Engineer: The target is a DUF4254 domain-containing protein from Nocardia.

Target sequence: MIGGPLLWFARDLAVLHERRFDGADLREIDCRRGELVLAMDDWVLRSVRQHRVGSALHTETIGAVIDRLAEASVRAHSALMTLSANDDVLHGAWHRLAELADGYDDLVRDVLAGRRRLPEW

Starting binder: SDEEEVIKFLKNPKKILLLLQLAVFAEVLEDDDDDDDLDEEEEEEKLQIFIDKVAEAREEYFGEDPDEVKEELEELYEEYKEEFA

Structure prediction before any mutation:
């Protein structure tokens, strides 16, 4: 069964980015995205203890990285499913998605190993 | 424990991305879906196209096995419908 707050946050971010891509009111959408990112970050920080000694501070939060993944997922979906998209657009969108996914994976591995820590506000 | 589940989810970027991609597909599909029984057949066609295209792209850009991607997407979509439908 799909569960957990991260699942709901990821789904809600994808929905907001899809609406943003379709031309919804950017101001309201960006405000709601900011609220979701903050809620996601709060949940991660409360759920996962971080090692503070000897770790390097990373400049972005998990919520911010997942927010970028959600935006890239919308663009990759559009490029993949739209018959008018050319090969350059498709390759660009999917390459960026892969780069962001690698960056996310590296960040999480380093945080869990104690090599990096996330910002706390 | 909650911490173990959060860590398991965070360590699975492939599943996080599949969920994000599925959520985008589901949102686009819901914009089209206000009607009767004929939509089920169309939904299945759209889902199969989505699964096939994503599996092919995930093979090319992530090096993933397309048959495994298809199986995971099919299972995930059924669970997604139960949770968010």

Analyst: Every structure and every effect on binding here is a computer prediction, not a measurement.

Engineer: The first round mutates the binder from A to T at position 57 and F to L at position 62. What happens?

Analyst: It ranks lower, so the start remains the parent sequence. In binder helix 3, F62 spans target W94, L97, A98 and A101, whereas leucine reaches only A98. Threonine keeps target W94 but loses L80. Either loss could matter.

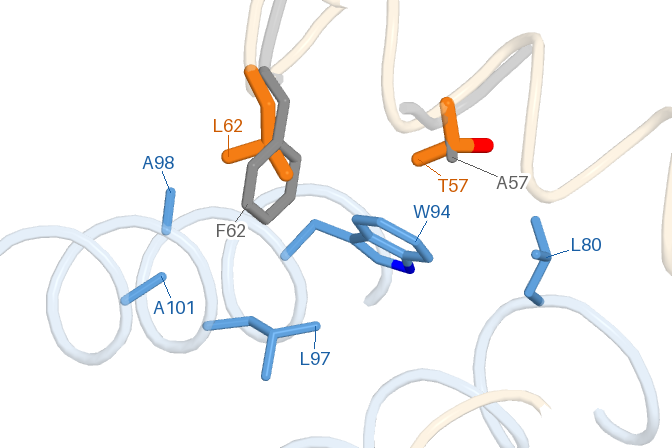
F to L at position 62 and A to T at position 57 near target W94 and A98, with old side chains gray, new ones orange and target residues blue. Dashes in these pictures mark polar contacts in a single prediction; a bond that most other predictions lack is treated as absent in the text.

Engineer: What about Q to V at position 21 and E to L at position 79?

Analyst: The pair is predicted to bind worse. Valine in binder helix 2 only grazes the target, as glutamine does. In helix 4, positions 76 and 79 both lose their packing against target I2, which may contribute.

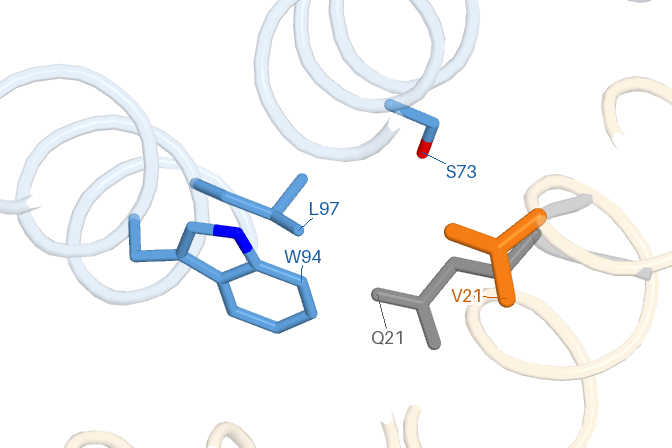
Q to V at position 21, with target S73, W94 and L97.

Engineer: And Q to S at position 21 with F to E at position 84?

Analyst: That ranks lower. Serine gains a hydrogen bond to target H77, but glutamate in helix 4 gives up the ring's contacts with target L7, W8 and R11. The lost packing plausibly outweighs the new bond.

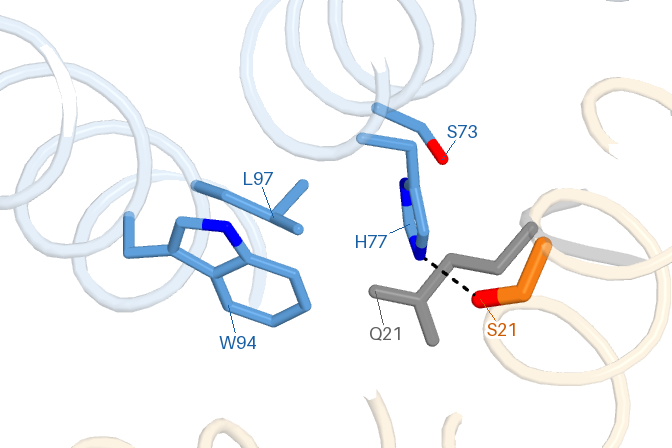
Q to S at position 21, beside target S73, H77 and W94.

Engineer: How do L to A at position 17 and F to A at position 50 fare?

Analyst: Predicted binding is far worse. Binder L17 rests against target L97, and binder F50 against target H77, while the alanines hardly reach the target. Shortening both probably leaves gaps, though their shares cannot be separated.

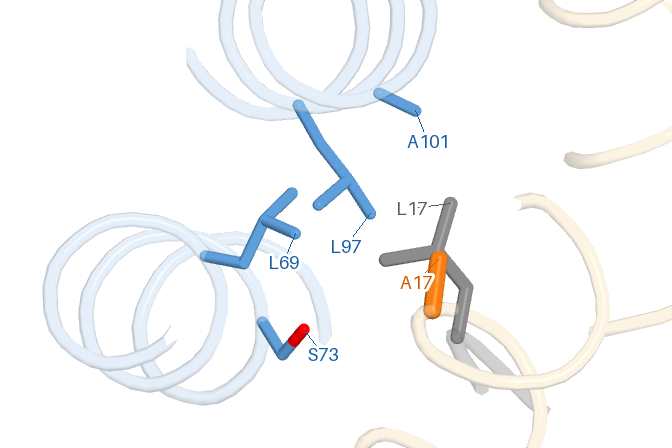
L to A at position 17, among target L69, S73 and L97.

Engineer: Next come L to P at position 17, R to E at position 58, L to W at position 76 and E to M at position 83.

Analyst: This round ranks lower. Proline still meets target L97 but may strain helix 2, since it lacks a backbone hydrogen bond donor. Glutamate largely loses target W94, although methionine adds contacts with target G4 and L7.

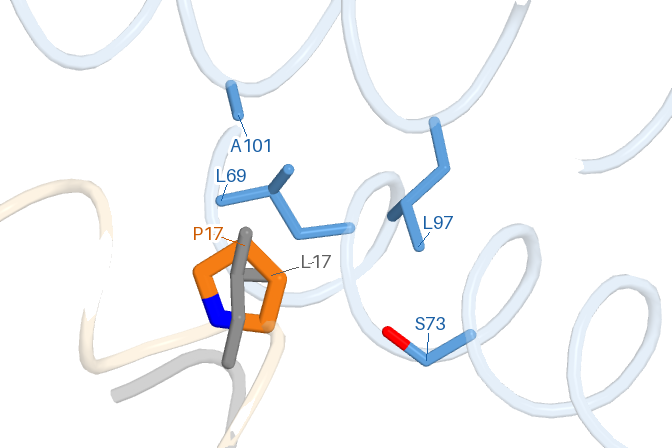
L to P at position 17, with target L69, S73 and L97.

Engineer: What do V to F at position 6 and Y to P at position 80 do?

Analyst: They worsen predicted binding. Phenylalanine in helix 1 trades target S47 for L6 and V44. Proline loses most of tyrosine's contact with target R11 and may distort helix 4, where binder F84 also lets go of that arginine.

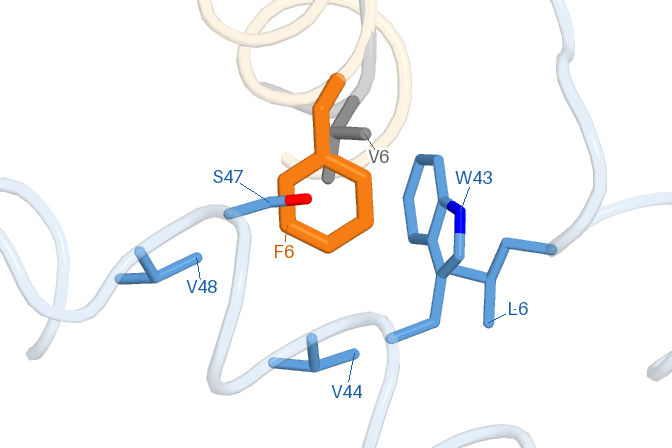
V to F at position 6, near target L6, W43, V44 and V48.

Engineer: How about L to M at position 10 and Q to N at position 21?

Analyst: The design ranks lower. Methionine keeps the backbone hydrogen bond to target Y104 and adds packing on V44 and V108, while asparagine only skims the surface. Binder F25 loses target H77, but the contacts give no clear explanation.

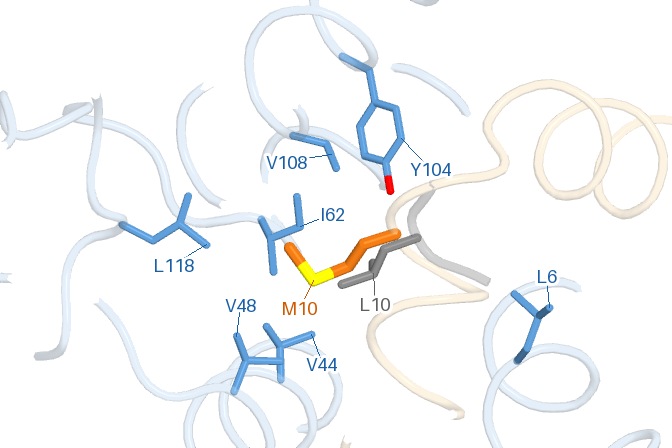
L to M at position 10, with target V44, Y104 and V108.

Engineer: Suppose L to M at position 10 comes with Y to F at position 80.

Analyst: It ranks about level, and the parent sequence stays. Methionine touches target V44, I62 and V108, this time without the backbone bond. Phenylalanine still lies against target R11, suggesting that tyrosine's hydroxyl is dispensable.

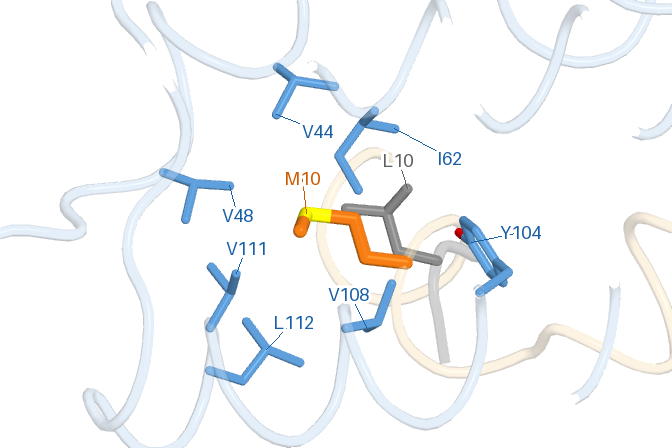
L to M at position 10, among target V44, I62 and V108.

Engineer: And L to I at position 10 with L to S at position 20?

Analyst: That is predicted to bind worse. Isoleucine retains the bond to target Y104 and reaches V108. Binder L20 nestles against target A10, L69 and A70, a nonpolar patch that small, polar serine only brushes and probably suits poorly.

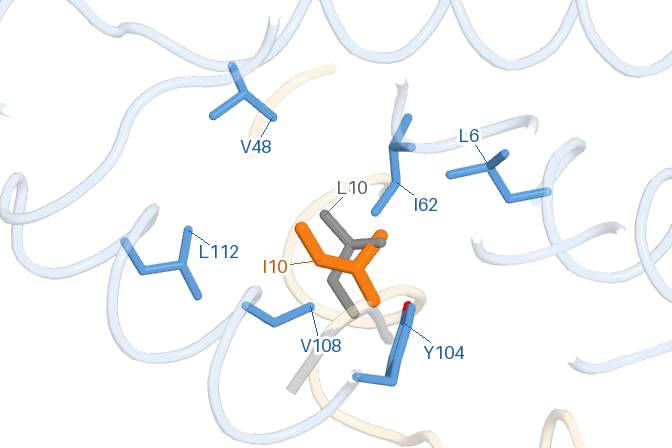
L to I at position 10, near target Y104 and V108.

Engineer: What follows from I to S at position 7, F to I at position 9, L to A at position 17 and Y to H at position 61?

Analyst: A lower rank. Serine and alanine nearly lose target L112 and L97, respectively, while isoleucine keeps target L6. Histidine stays against target H91 and W94 but lacks tyrosine's hydrogen bond to H91. No single loss can be blamed.

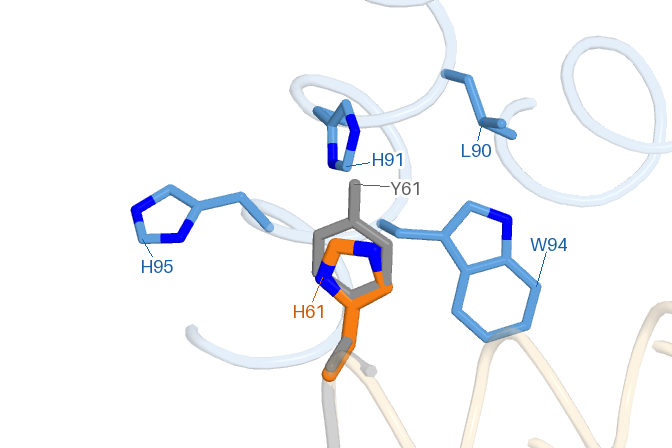
Y to H at position 61, beside target H91 and W94.

Engineer: Now take Q to N at position 21, V to I at position 24, V to S at position 54 and E to I at position 79.

Analyst: Predicted binding is essentially unchanged, so none is kept. Binder I24 adds target A14 and S73 to valine's contacts with V74 and H77, while position 79 loses target I2. Positions 21 and 54 remain marginal. The changes may cancel or simply matter little.

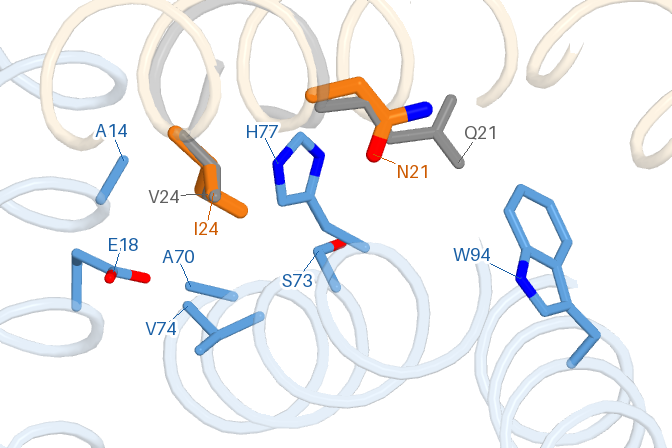
V to I at position 24 and Q to N at position 21, with target A14, S73, V74 and H77.

Engineer: What about E to N at position 60 and E to Y at position 79?

Analyst: The rank holds about steady, and the start is still the parent sequence. Position 60 has little contact to lose, and tyrosine meets target I2 as glutamate does. Binder Y61 loses its hydrogen bond to target H91, so that bond may not be essential.

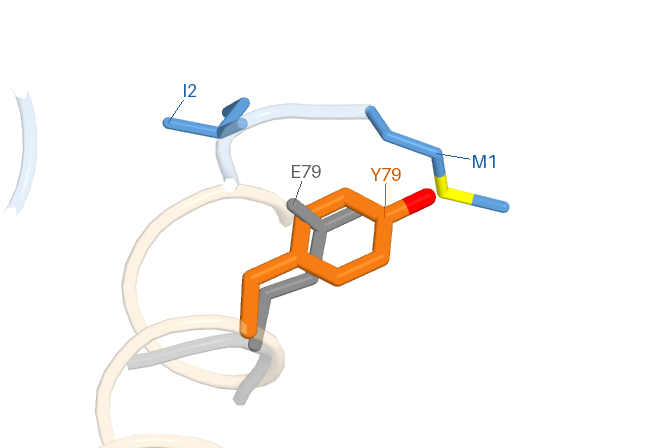
E to Y at position 79, near target M1 and I2.

Engineer: How do E to P at position 3, L to F at position 20, V to I at position 24 and V to T at position 54 fare?

Analyst: They rank higher, giving a new parent sequence. Binder F20 keeps target A10, L69 and A70 and adds I66, while binder I24 adds target S73. Proline still meets target S47, and threonine only grazes L80. Fuller nonpolar packing along helix 2 is a plausible cause, though no mutation is isolated.

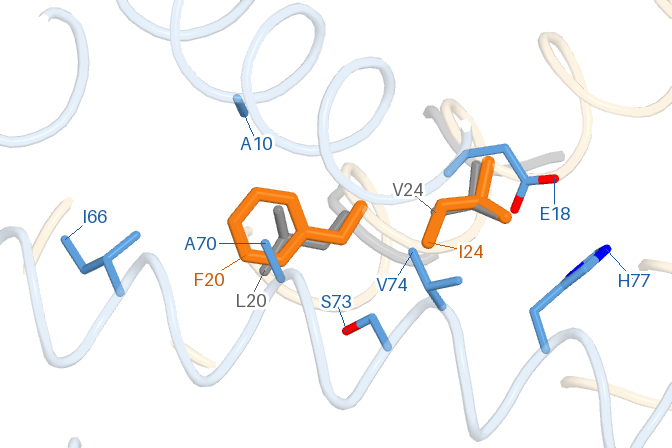
L to F at position 20 and V to I at position 24, among target A10, I66, A70, S73 and V74.

Engineer: On that parent sequence, what do Q to L at position 21 and R to F at position 58 do?

Analyst: The pair is predicted to bind better, and both carry forward. Leucine settles against target S73 and H77, where glutamine made only glancing contact. Phenylalanine replaces arginine against target W94, and binder K53 gains a hydrogen bond to the backbone of target L80. Leucine may offer nonpolar reach that valine, serine and asparagine lack, and a ring may suit the tryptophan, but either could account for the gain.

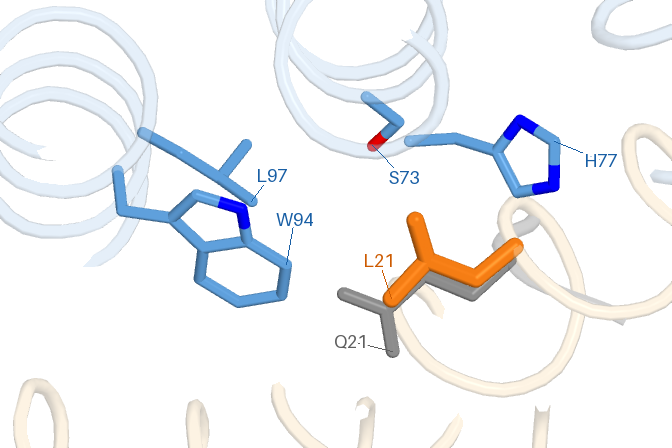
Q to L at position 21, with target S73, H77, W94 and L97.

Engineer: And F to V at position 62 with F to W at position 84?

Analyst: It ranks about the same, and neither is adopted. Valine retains just a light touch on target A98, and tryptophan keeps target L7 and R11 but loses W8. Contacts appear elsewhere, including binder I24 with target A14, but do not clearly explain why the losses are tolerated.

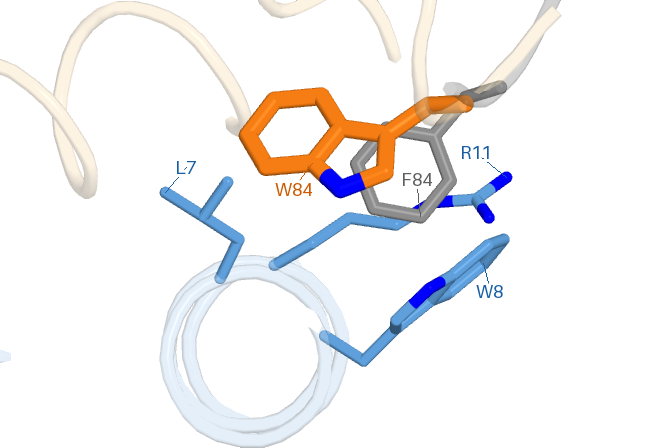
F to W at position 84, beside target L7, W8 and R11.

Engineer: What happens with I to L at position 49 and F to Y at position 50?

Analyst: This ranks below the parent sequence. Leucine loses a faint contact with target M81, while tyrosine keeps target H77, hydrogen bonds to it and reaches M81. Binder K15 loses target I2. The contacts leave the drop unexplained.

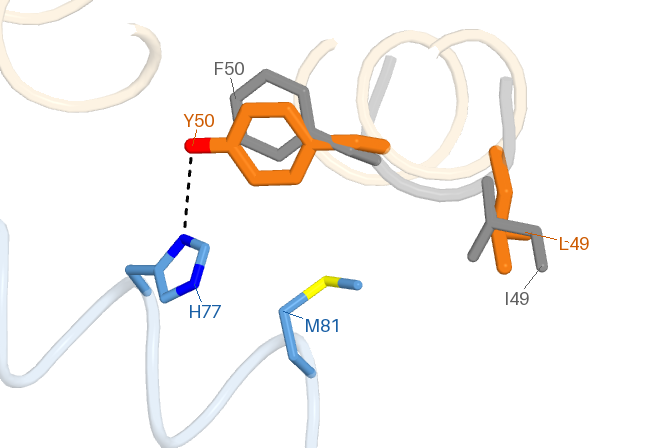
F to Y at position 50 and I to L at position 49, near target H77 and M81.

Engineer: Which design is best overall?

Analyst: The one carrying P3, F20, L21, I24, T54 and F58. It ranks far higher than the start, with a confidently predicted interface.

Final binder: SDPEEVIKFLKNPKKILLLFLLAIFAEVLEDDDDDDDLDEEEEEEKLQIFIDKTAEAFEEYFGEDPDEVKEELEELYEEYKEEFA

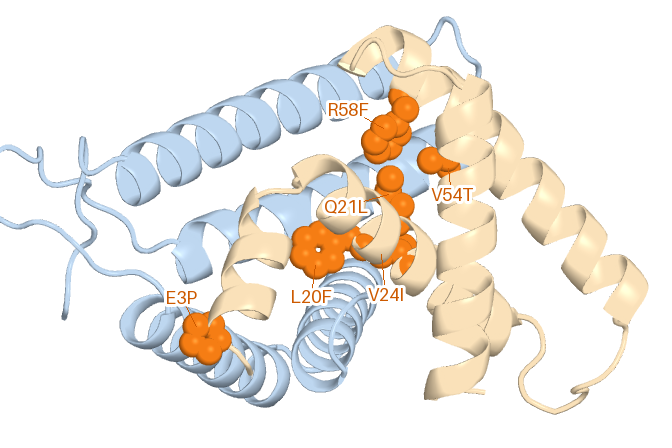
The final complex, with the target pale blue, the binder pale orange and side chains that differ from the start as orange spheres.

Engineer: What does this target want from a binder?

Analyst: The predictions favor substantial nonpolar side chains along binder helix 2: L17 against target L69 and L97, F20 against target A10, I66 and A70, and L21 and I24 around target S73 and H77. Binder E27 adds a salt bridge to target R19, though no mutation tests it.

Around that core, the favored design puts aromatic rings at binder position 50 against target H77, at 58, 61 and 62 around target W94, and at 80 and 84 by target R11. In helix 1, nonpolar V6 and L10 meet target W43 and V44. Position 62 can shrink in at least one combination, and 79 accepts some variety.

Because the mutations come in groups, the cautions are inferences. The predictions disfavor small side chains at binder positions 17, 20 and 50, proline at 17 or 80, and glutamate at 84. They also favor nonpolar packing around target H77, since both designs that add a hydrogen bond to it rank lower.